Researcher: The target is a PRD domain-containing protein from Lachnospiraceae, with this sequence: MKNLFRMRDFLTHLKFFAARVFDHMEYKDTMQEIYKVMVEQNENAFSGVKKIAEYIKKQYNYKLTIDEQLYLLIHIKRILDEQTK

The starting binder is an antibody Fv: VH: QVHLVQSGSELKKPGASVKVSCKASGYNFISFFMKWVRQAPGQGLEWMGWILTISGRSAYAQGFTGRFVFSLDTSVDTAFLEISSLKTEDTGIYYCATHVILLPSPSGPEPTSKTVWGRGTLVTVSS VL: QSVLTQPPSASGTPGQSVNISCSGSSSNIGSDNVYWYQQLPGTAPKLLIYRNNNRPSGVPDRFSGSKSDTSASLAISGLRSEDEADYYCATQDDSLRTWLFGGGTKLTVL

Here is the predicted structure of the unmutated complex.
Amino acid sequence: MKNLFRMRDFLTHLKFFAARVFDHMEYKDTMQEIYKVMVEQNENAFSGVKKIAEYIKKQYNYKLTIDEQLYLLIHIKRILDEQTK
Amino acid sequence: QVHLVQSGSELKKPGASVKVSCKASGYNFISFFMKWVRQAPGQGLEWMGWILTISGRSAYAQGFTGRFVFSLDTSVDTAFLEISSLKTEDTGIYYCATHVILLPSPSGPEPTSKTVWGRGTLVTVSS
Amino acid sequence: QSVLTQPPSASGTPGQSVNISCSGSSSNIGSDNVYWYQQLPGTAPKLLIYRNNNRPSGVPDRFSGSKSDTSASLAISGLRSEDEADYYCATQDDSLRTWLFGGGTKLTVL
């Protein structure tokens, strides 16, 4: 039996929470600027985001949106920051 | 819980300067920008613009591109509005507001967001 | 002379419903999401409705938003005395490239 629900749950979860976190943003142009600065300031965390984005693109033929990548970046950054304590 | 704590009321003469502070107080949150809104006595809300907390870049609404300056002190999580060459028509309440992302603990709920407003700073410009 | 036009006042009695309109143009309401803010007397504004018709956590479902073409509406059902406040619509204008607030509506609950 394929556990297809478990393998796609990550992408569904990512889409849902990225939307929830950024849904109240009032300015559509601000997300691009935030993304750019966050990527520049968090190279280690962004390398993790790139690997996940490449995997999702290959496995599901889906290009992560800026919101989805930014949500991942925040999450990975927090994990990395906790490890340096 | 995240709060925006604004500095106290200011009484100024025309031609002076004022600097209003807005400190983000709380933990386990991210905020990417601070917006500023003016409300003249008995009037509605007036958009002034915003500053990105992560870069310091500002955008000002029309009418606020001259004597109004947004700035940050990230060492104390504080945003500032400075108004130079004060005029009597600058009298009003100045609010800061932001959108915060609440970061849960590893065992807590998923990240969420909310809009947070400061209580306002009254600036009175009178001879 | 707000670009977003609201009636300056509205009134109702406890238990009634009221609608507060917000009229704009194709460059703002017609192209962008509408937000509503509640300002209780002597307090800061609070987000009431986001992206036309969504309620933040903690906002009762008797508050609802809608938009059609270049107009938006805030509906308040089952009016209560604590709903007495100023209400502002807000949105982005793509032509002016700025955020806009409506002129505000003072709601009185009799």
């Amino acid at each position: 039996m394929k556990n297809l629900f478990r393998m796609r749950d990550f992408l569904t979860h990512l889409k849902f929470f990225a939307a929830r976190v950024f849904d109240h943003m009032e300015y559509k142009d601000t997300m691009q600027e935030i993304y750019k600065v966050m990527v520049e300031q968090n190279e280690n965390a962004f390398s993790g985001v790139k690997k996940i984005a490449e995997y999702i693109k290959k496995q599901y033929n889906y290009k992560l949106t800026i919101d989805e990548q930014l949500y991942l970046l925040i999450h990975i950054k927090r994990i990395l920051d906790e490890q340096t304590k | 819980q995240v709060h925006l704590v604004q500095s106290g009321s200011e009484l100024k003469k025309p031609g002076a300067s004022v600097k209003v502070s807005c400190k983000a107080s709380g933990y386990n949150f991210i905020s990417f920008f601070m917006k500023w809104v003016r409300q003249a006595p008995g009037q509605g809300l007036e958009w002034m613009g915003w500053i990105l907390t992560i870069s310091g870049r500002s955008a000002y609404a029309q009418g606020f591109t001259g004597r109004f300056v947004f700035s940050l002190d990230t060492s104390v999580d504080t945003a500032f509005l400075e108004i130079s060459s004060l005029k009597t028509e600058d009298t009003g309440i100045y609010y800061c507001a932001t959108h915060v992302i609440l970061l849960p603990s590893p065992s807590g709920p998923e990240p969420t967001s909310k809009t947070v407003w400061g209580r306002g700073t009254l600036v009175t410009v009178s001879s | 002379q707000s670009v977003l036009t609201q009636p300056p006042s509205a009134s109702g009695t406890p238990g009634q419903s009221v609608n507060i309109s917000c009229s704009g143009s194709s460059s703002n309401i017609g192209s962008d999401n509408v937000y509503w803010y509640q300002q209780l007397p002597g307090t800061a504004p609070k987000l009431l409705i986001y992206r036309n018709n969504n309620r933040p956590s903690g906002v009762p479902d008797r508050f609802s938003g809608s938009k059609s073409d270049t107009s938006a509406s805030l509906a308040i059902s089952g009016l209560r005395s604590e709903d007495e406040a100023d209400y502002y619509c807000a949105t982005q204008d793509d032509s002016l490239r700025t955020w806009l607030f409506g002129g505000g509506t003072k709601l009185t609950v009799l």

Numbering runs sequentially along each chain. Where does the antibody sit?

Modeller: Every structure and binding outcome here is predicted rather than measured. The site spans several target helices and the loop from Asp23 to Tyr27. The heavy chain covers hydrophobic target residues, including Val21, Ile34, Met38 and Ile74, while the light chain lies mainly along the loop. Each design is compared with the template, meaning the best design so far.

Researcher: What happens with heavy-chain F33P/S113K and light-chain D32P?

Modeller: Heavy-chain Phe33 rests on target Met25, heavy-chain Ser113 hydrogen-bonds to the backbone of target Arg20 and Val21, and light-chain Asp32 pairs with target Lys28. The design is predicted to impair binding. No reliable pose emerges. The prolines may distort their loops, or lysine may not fit where serine does.

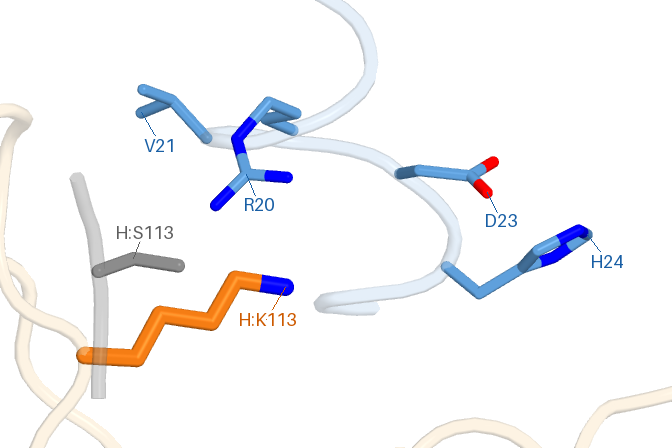
Heavy-chain S113K, with the old side chain gray, the new one orange, and target Arg20, Val21, Asp23 and His24 blue. The close-ups each come from a single predicted structure, whose polar contacts are dashed; the discussion ignores those that don't recur across predictions.

Researcher: And heavy-chain L52D/I54P/R57S, in CDR-H2?

Modeller: Heavy-chain Leu52 touches target Glu33 and Ile34, and heavy-chain Arg57 forms a salt bridge with that glutamate. Heavy-chain Ile54 meets target Ile34 and Val37, with a backbone hydrogen bond to Gln41. This is a poorer predicted binder. Its placement is uncertain, plausibly because it gives up both hydrophobic cover and a charge pair.

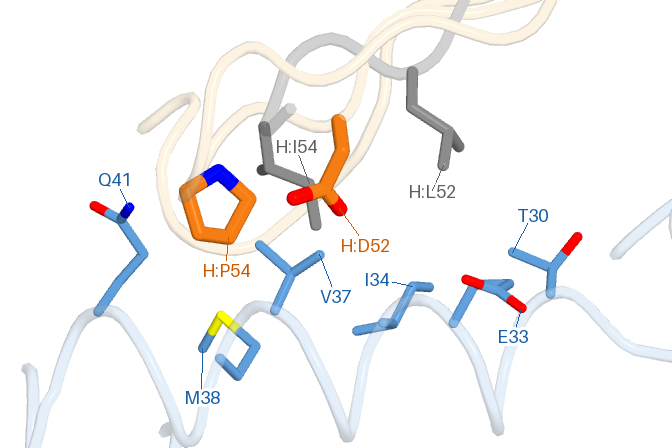
Heavy-chain L52D/I54P near target Glu33, Ile34, Val37 and Gln41.

Researcher: What about heavy-chain I54V/H99R?

Modeller: The isoleucine lies against target Ile34 and Val37. Heavy-chain His99, in CDR-H3, touches target His24 and Met25 and bonds to the Val21 backbone. The pair is predicted to improve binding and becomes the template. Valine contacts target Ile34, Val37 and Met38, while arginine forms a salt bridge with target Asp23 and a hydrogen bond with His24. A long, positive side chain probably suits this acidic loop, though neither replacement is tested alone.

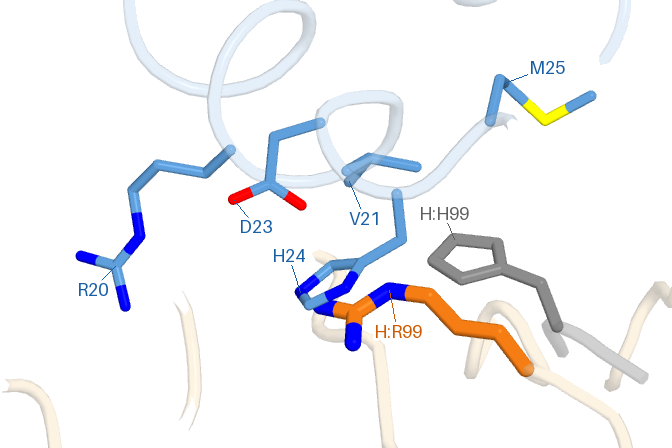
Heavy-chain H99R beside target Val21, Asp23, His24 and Met25.

Researcher: How does heavy-chain F32Y/R57E with light-chain R97G fare?

Modeller: In the template, heavy-chain Phe32 of CDR-H1 sits among target Phe22, Ile34, Met38, Leu70 and Ile74. Heavy-chain Arg57 pairs with target Glu33, and light-chain Arg97 leans on target Tyr27. The design is far inferior by the score and has no dependable pose. A hydroxyl in an oily pocket and an acid facing target Glu33 are both possible causes.

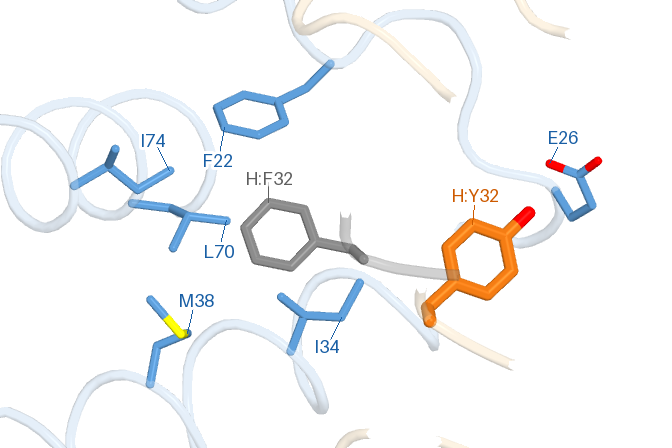
Heavy-chain F32Y, laid onto the template's pose, among target Phe22, Ile34, Met38, Leu70 and Ile74.

Researcher: And heavy-chain F32N/S55T?

Modeller: The phenylalanine fills that pocket, and heavy-chain Ser55 hydrogen-bonds to target Glu33. These replacements are predicted to weaken binding greatly. The antibody cannot be placed with confidence. Small, polar asparagine seems a poor match for hydrophobic walls, although threonine may contribute.

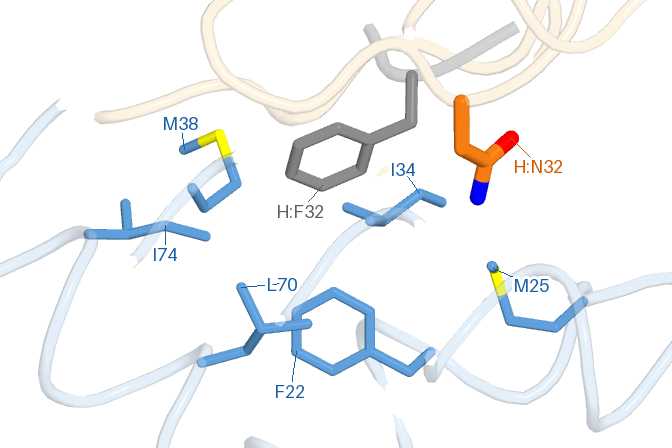
Heavy-chain F32N with target Phe22, Ile34, Met38, Leu70 and Ile74.

Researcher: What does heavy-chain F32P do alone?

Modeller: It replaces the ring touching those same five target residues. The result is a much poorer predicted binder, with no trustworthy pose. This isolates the position as important: proline probably leaves the pocket empty and may also bend CDR-H1.

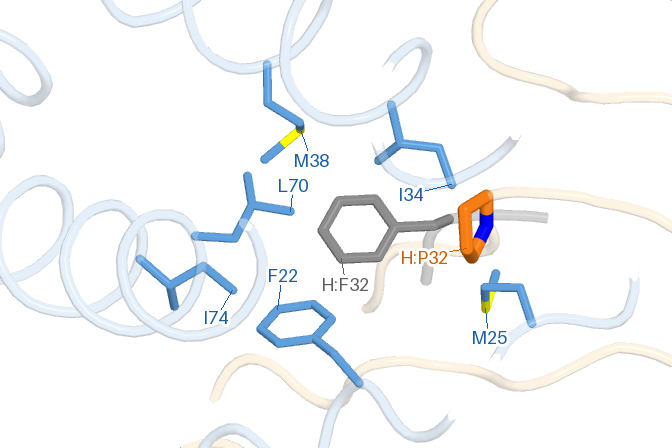
Heavy-chain F32P near target Phe22, Met25, Ile34, Met38 and Ile74.

Researcher: What about light-chain L96F?

Modeller: Light-chain Leu96, in CDR-L3, has no consistent contact with the target. Predicted binding is about the same, so the template stays. Phenylalanine finds no steady partner either, suggesting that the position lies outside the interface.

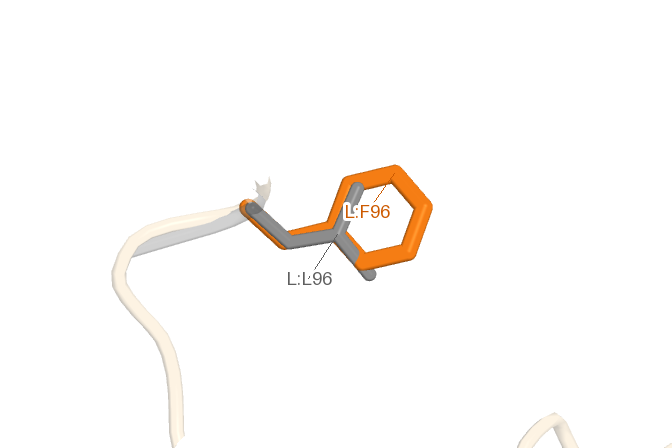
Light-chain L96F, with the old binder laid onto the new pose and no target residue close enough to draw.

Researcher: And heavy-chain F32I?

Modeller: Here the phenylalanine spanning the five-residue pocket gives way to a branched aliphatic side chain. This is predicted to impair binding. Isoleucine keeps target Phe22 and Ile34 but misses Met38, Leu70 and Ile74, and heavy-chain Arg99 loses its salt bridge. Hydrophobicity alone seems insufficient without the ring's reach and shape.

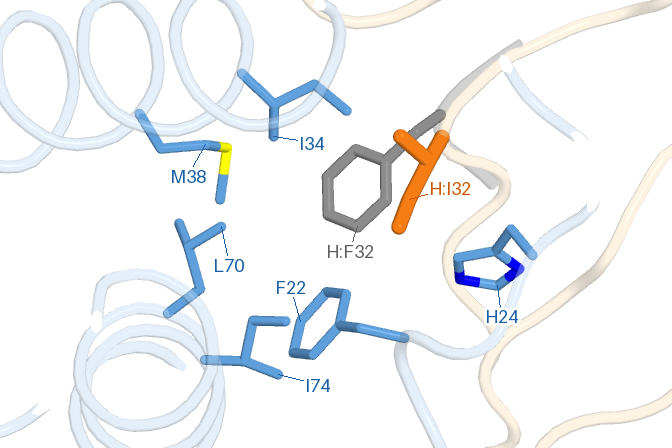
Heavy-chain F32I among target Phe22, Ile34, Met38, Leu70 and Ile74.

Researcher: What comes of heavy-chain F32L/F33N with light-chain R97T?

Modeller: Heavy-chain Phe32 occupies the pocket, its neighbour Phe33 touches target Met25, and light-chain Arg97 touches target Tyr27. The combination is predicted to weaken binding sharply. No clear pose remains. Removing two adjacent rings may strip too much packing from CDR-H1, but the three effects cannot be separated.

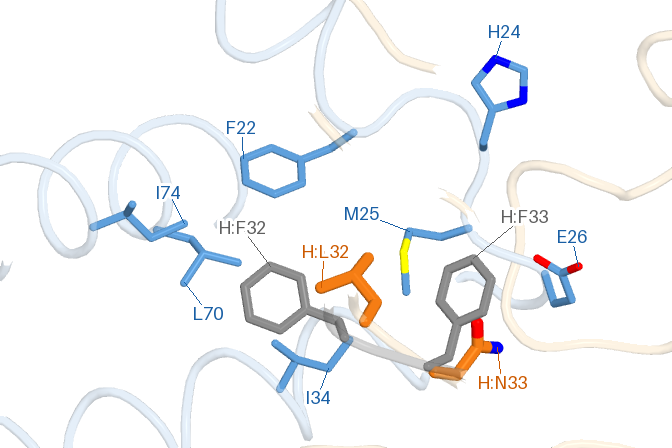
Heavy-chain F32L/F33N, laid onto the template's pose, near target Phe22, Met25, Ile34 and Ile74.

Researcher: And heavy-chain S55H/P111W?

Modeller: The serine bonds to target Glu33, while heavy-chain Pro111, in CDR-H3, rests against target Tyr71. The design is inferior by the score. Histidine trades the hydrogen bond for contact with target Val37, and tryptophan reaches target Val21, Tyr71, Ile74 and His75. However, heavy-chain Val54 loses target Ile34 and heavy-chain Arg99 loses its salt bridge. The added bulk may unsettle the surrounding fit.

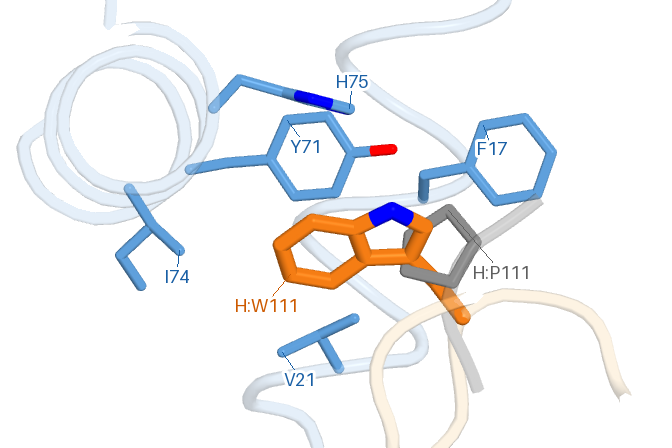
Heavy-chain P111W with target Phe17, Val21, Tyr71, Ile74 and His75.

Researcher: What about heavy-chain R99E with light-chain Y50L?

Modeller: The arginine engages target Asp23 and His24, and light-chain Tyr50, a framework residue, touches the same histidine. This is a far poorer predicted binder, without a reliable pose. Glutamate would plausibly be repelled by target Asp23, and losing the tyrosine ring may add to the cost.

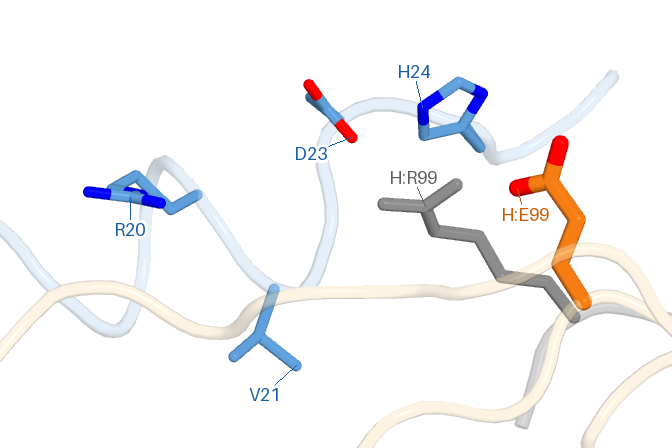
Heavy-chain R99E, laid onto the template's pose, beside target Arg20, Val21, Asp23 and His24.

Researcher: And light-chain L96I?

Modeller: The leucine has no steady target partner. The design is level with the template by the score and is not kept. Isoleucine likewise makes no lasting contact, which probably explains the indifference.

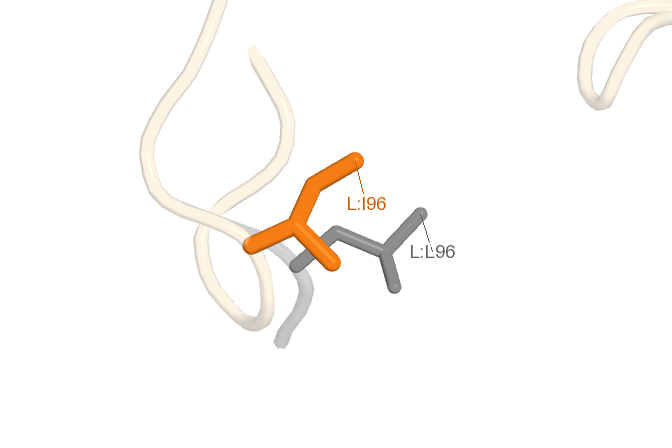
Light-chain L96I, with the old binder laid onto the new pose and no target residue within drawing range.

Researcher: What does light-chain D32W do?

Modeller: Light-chain Asp32, in CDR-L1, pairs with target Lys28 in the starting design but has no stable contact in the template. The replacement is predicted to strengthen binding and is carried forward. Tryptophan lies against target Met25, Glu26 and Tyr27. Heavy-chain Phe33 also gains target Thr30 and Ile34, and light-chain Tyr35 bonds to target Asp23. The broad ring probably covers loop surface that aspartate leaves unused.

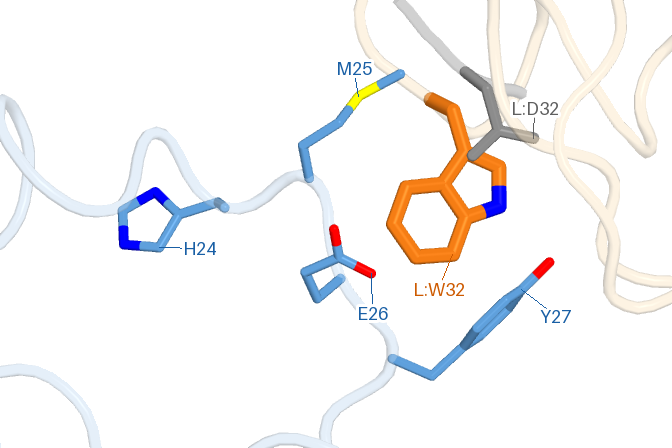
Light-chain D32W beside target His24, Met25, Glu26 and Tyr27.

Researcher: And heavy-chain N28D?

Modeller: Heavy-chain Asn28, in CDR-H1, has no persistent target contact in this template. Predicted binding is essentially unchanged, and the template stands. Aspartate finds no partner, and the packing lost elsewhere appears to matter little.

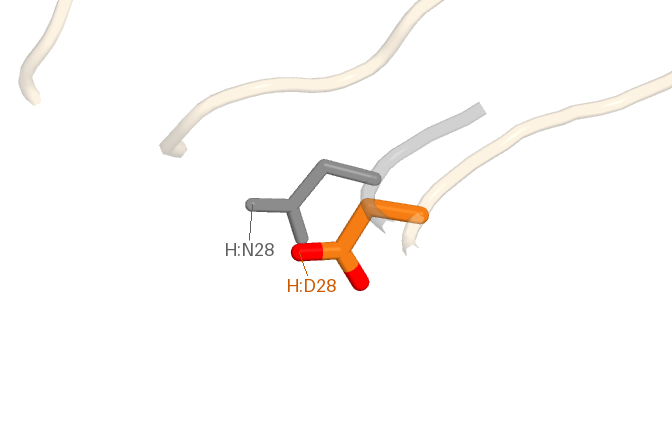
Heavy-chain N28D, with no target residue near enough to show.

Researcher: How about heavy-chain R99N with light-chain Q92R?

Modeller: Heavy-chain Arg99 now bonds to the backbone of target Arg20 and Val21 and pairs with Asp23. Light-chain Gln92, in CDR-L3, bonds to the target Met25 backbone and touches Tyr27. The design is predicted to impair binding severely. The pose shifts, asparagine only grazes target Glu26, and the new arginine pairs with target Asp29. Asparagine is probably too short to hold the loop, though either replacement could drive the shift.

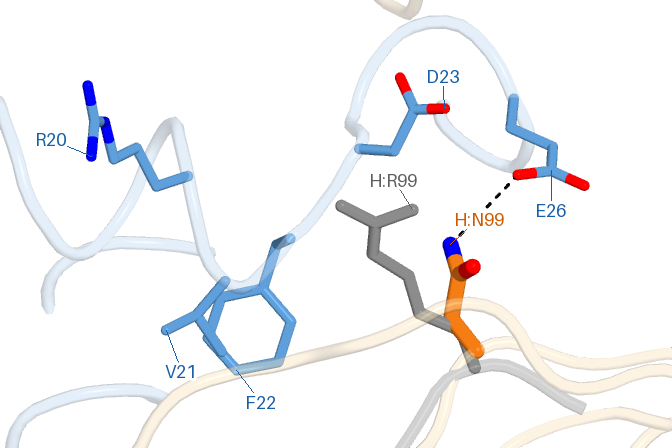
Heavy-chain R99N with target Arg20, Val21, Asp23 and Glu26.

Researcher: And heavy-chain F32Y/P104G?

Modeller: The phenylalanine fills its pocket, while heavy-chain Pro104, in CDR-H3, just brushes target Arg78. This design is greatly inferior by the score. Tyrosine retains only target Phe22 and Ile34, and glycine still hardly meets target Arg78. The hydroxyl may stop the ring from seating fully, and glycine may loosen CDR-H3.

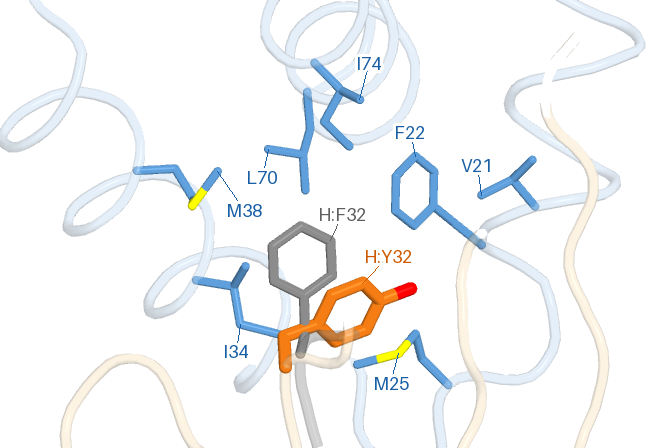
Heavy-chain F32Y near target Phe22, Ile34, Met38, Leu70 and Ile74.

Researcher: What happens with heavy-chain S31T/P111I and light-chain Q92L?

Modeller: Heavy-chain Ser31 has no regular partner, heavy-chain Pro111 touches target Tyr71 and His75, and light-chain Gln92 meets target Met25 and Tyr27. The design is a better predicted binder and becomes the template. Threonine makes no steady contact, isoleucine covers target Val21, Tyr71, Ile74 and His75, and leucine lies on target Glu26 and Tyr27. Broader hydrophobic packing may outweigh the accompanying loss of the heavy-chain Arg99 salt bridge, but no single replacement can take the credit.

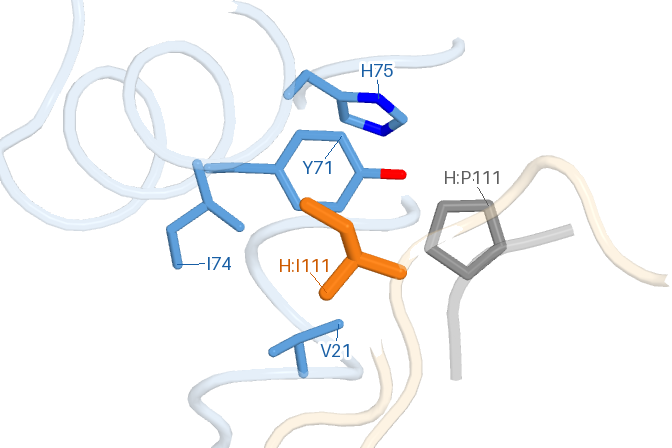
Heavy-chain P111I among target Val21, Tyr71, Ile74 and His75.

Researcher: Which design is best overall?

Modeller: The one carrying heavy-chain S31T/I54V/H99R/P111I and light-chain D32W/Q92L. It is a far better predicted binder than the start, with a confidently modelled interface. Its sequence is: VH: QVHLVQSGSELKKPGASVKVSCKASGYNFITFFMKWVRQAPGQGLEWMGWILTVSGRSAYAQGFTGRFVFSLDTSVDTAFLEISSLKTEDTGIYYCATRVILLPSPSGPEITSKTVWGRGTLVTVSS VL: QSVLTQPPSASGTPGQSVNISCSGSSSNIGSWNVYWYQQLPGTAPKLLIYRNNNRPSGVPDRFSGSKSDTSASLAISGLRSEDEADYYCATLDDSLRTWLFGGGTKLTVL

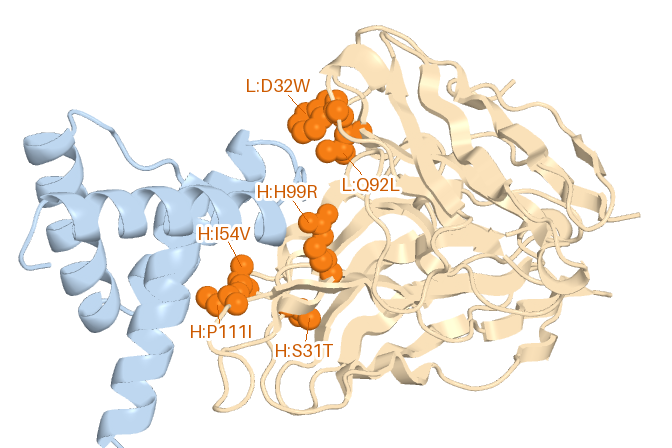
The final complex, with the target pale blue, the binder pale orange and side chains that differ from the start as orange spheres.

Researcher: So what does this target want from a binder?

Modeller: The predictions favor phenylalanine at heavy-chain 32, against target Ile34, Met38, Leu70 and Ile74. Every design replacing it fares worse, including the single changes to isoleucine and proline. They also favor tryptophan at light-chain 32 along the target loop, the only gain traced to one replacement.

From combined replacements, they favor arginine at heavy-chain 99. In the final design it bonds to the backbone of target Val21 and Asp23 without a salt bridge, so reach and hydrogen bonding may matter as much as charge. Aliphatic side chains appear to suit heavy-chain 54 and 111 and light-chain 92. Around them, the final model keeps heavy-chain Phe33 for packing, with heavy-chain Lys35 and Arg57 and light-chain Arg51 facing target Glu26, Glu33 and Asp23, respectively.

The predictions disfavor designs that put acids opposite that acidic surface or introduce prolines at contact positions. Extra contacts are no guarantee: tryptophan and isoleucine at heavy-chain 111 touch the same target residues, yet their designs move in opposite directions. Replacements without steady contacts, at light-chain 96 and heavy-chain 28, leave predicted binding about where it is.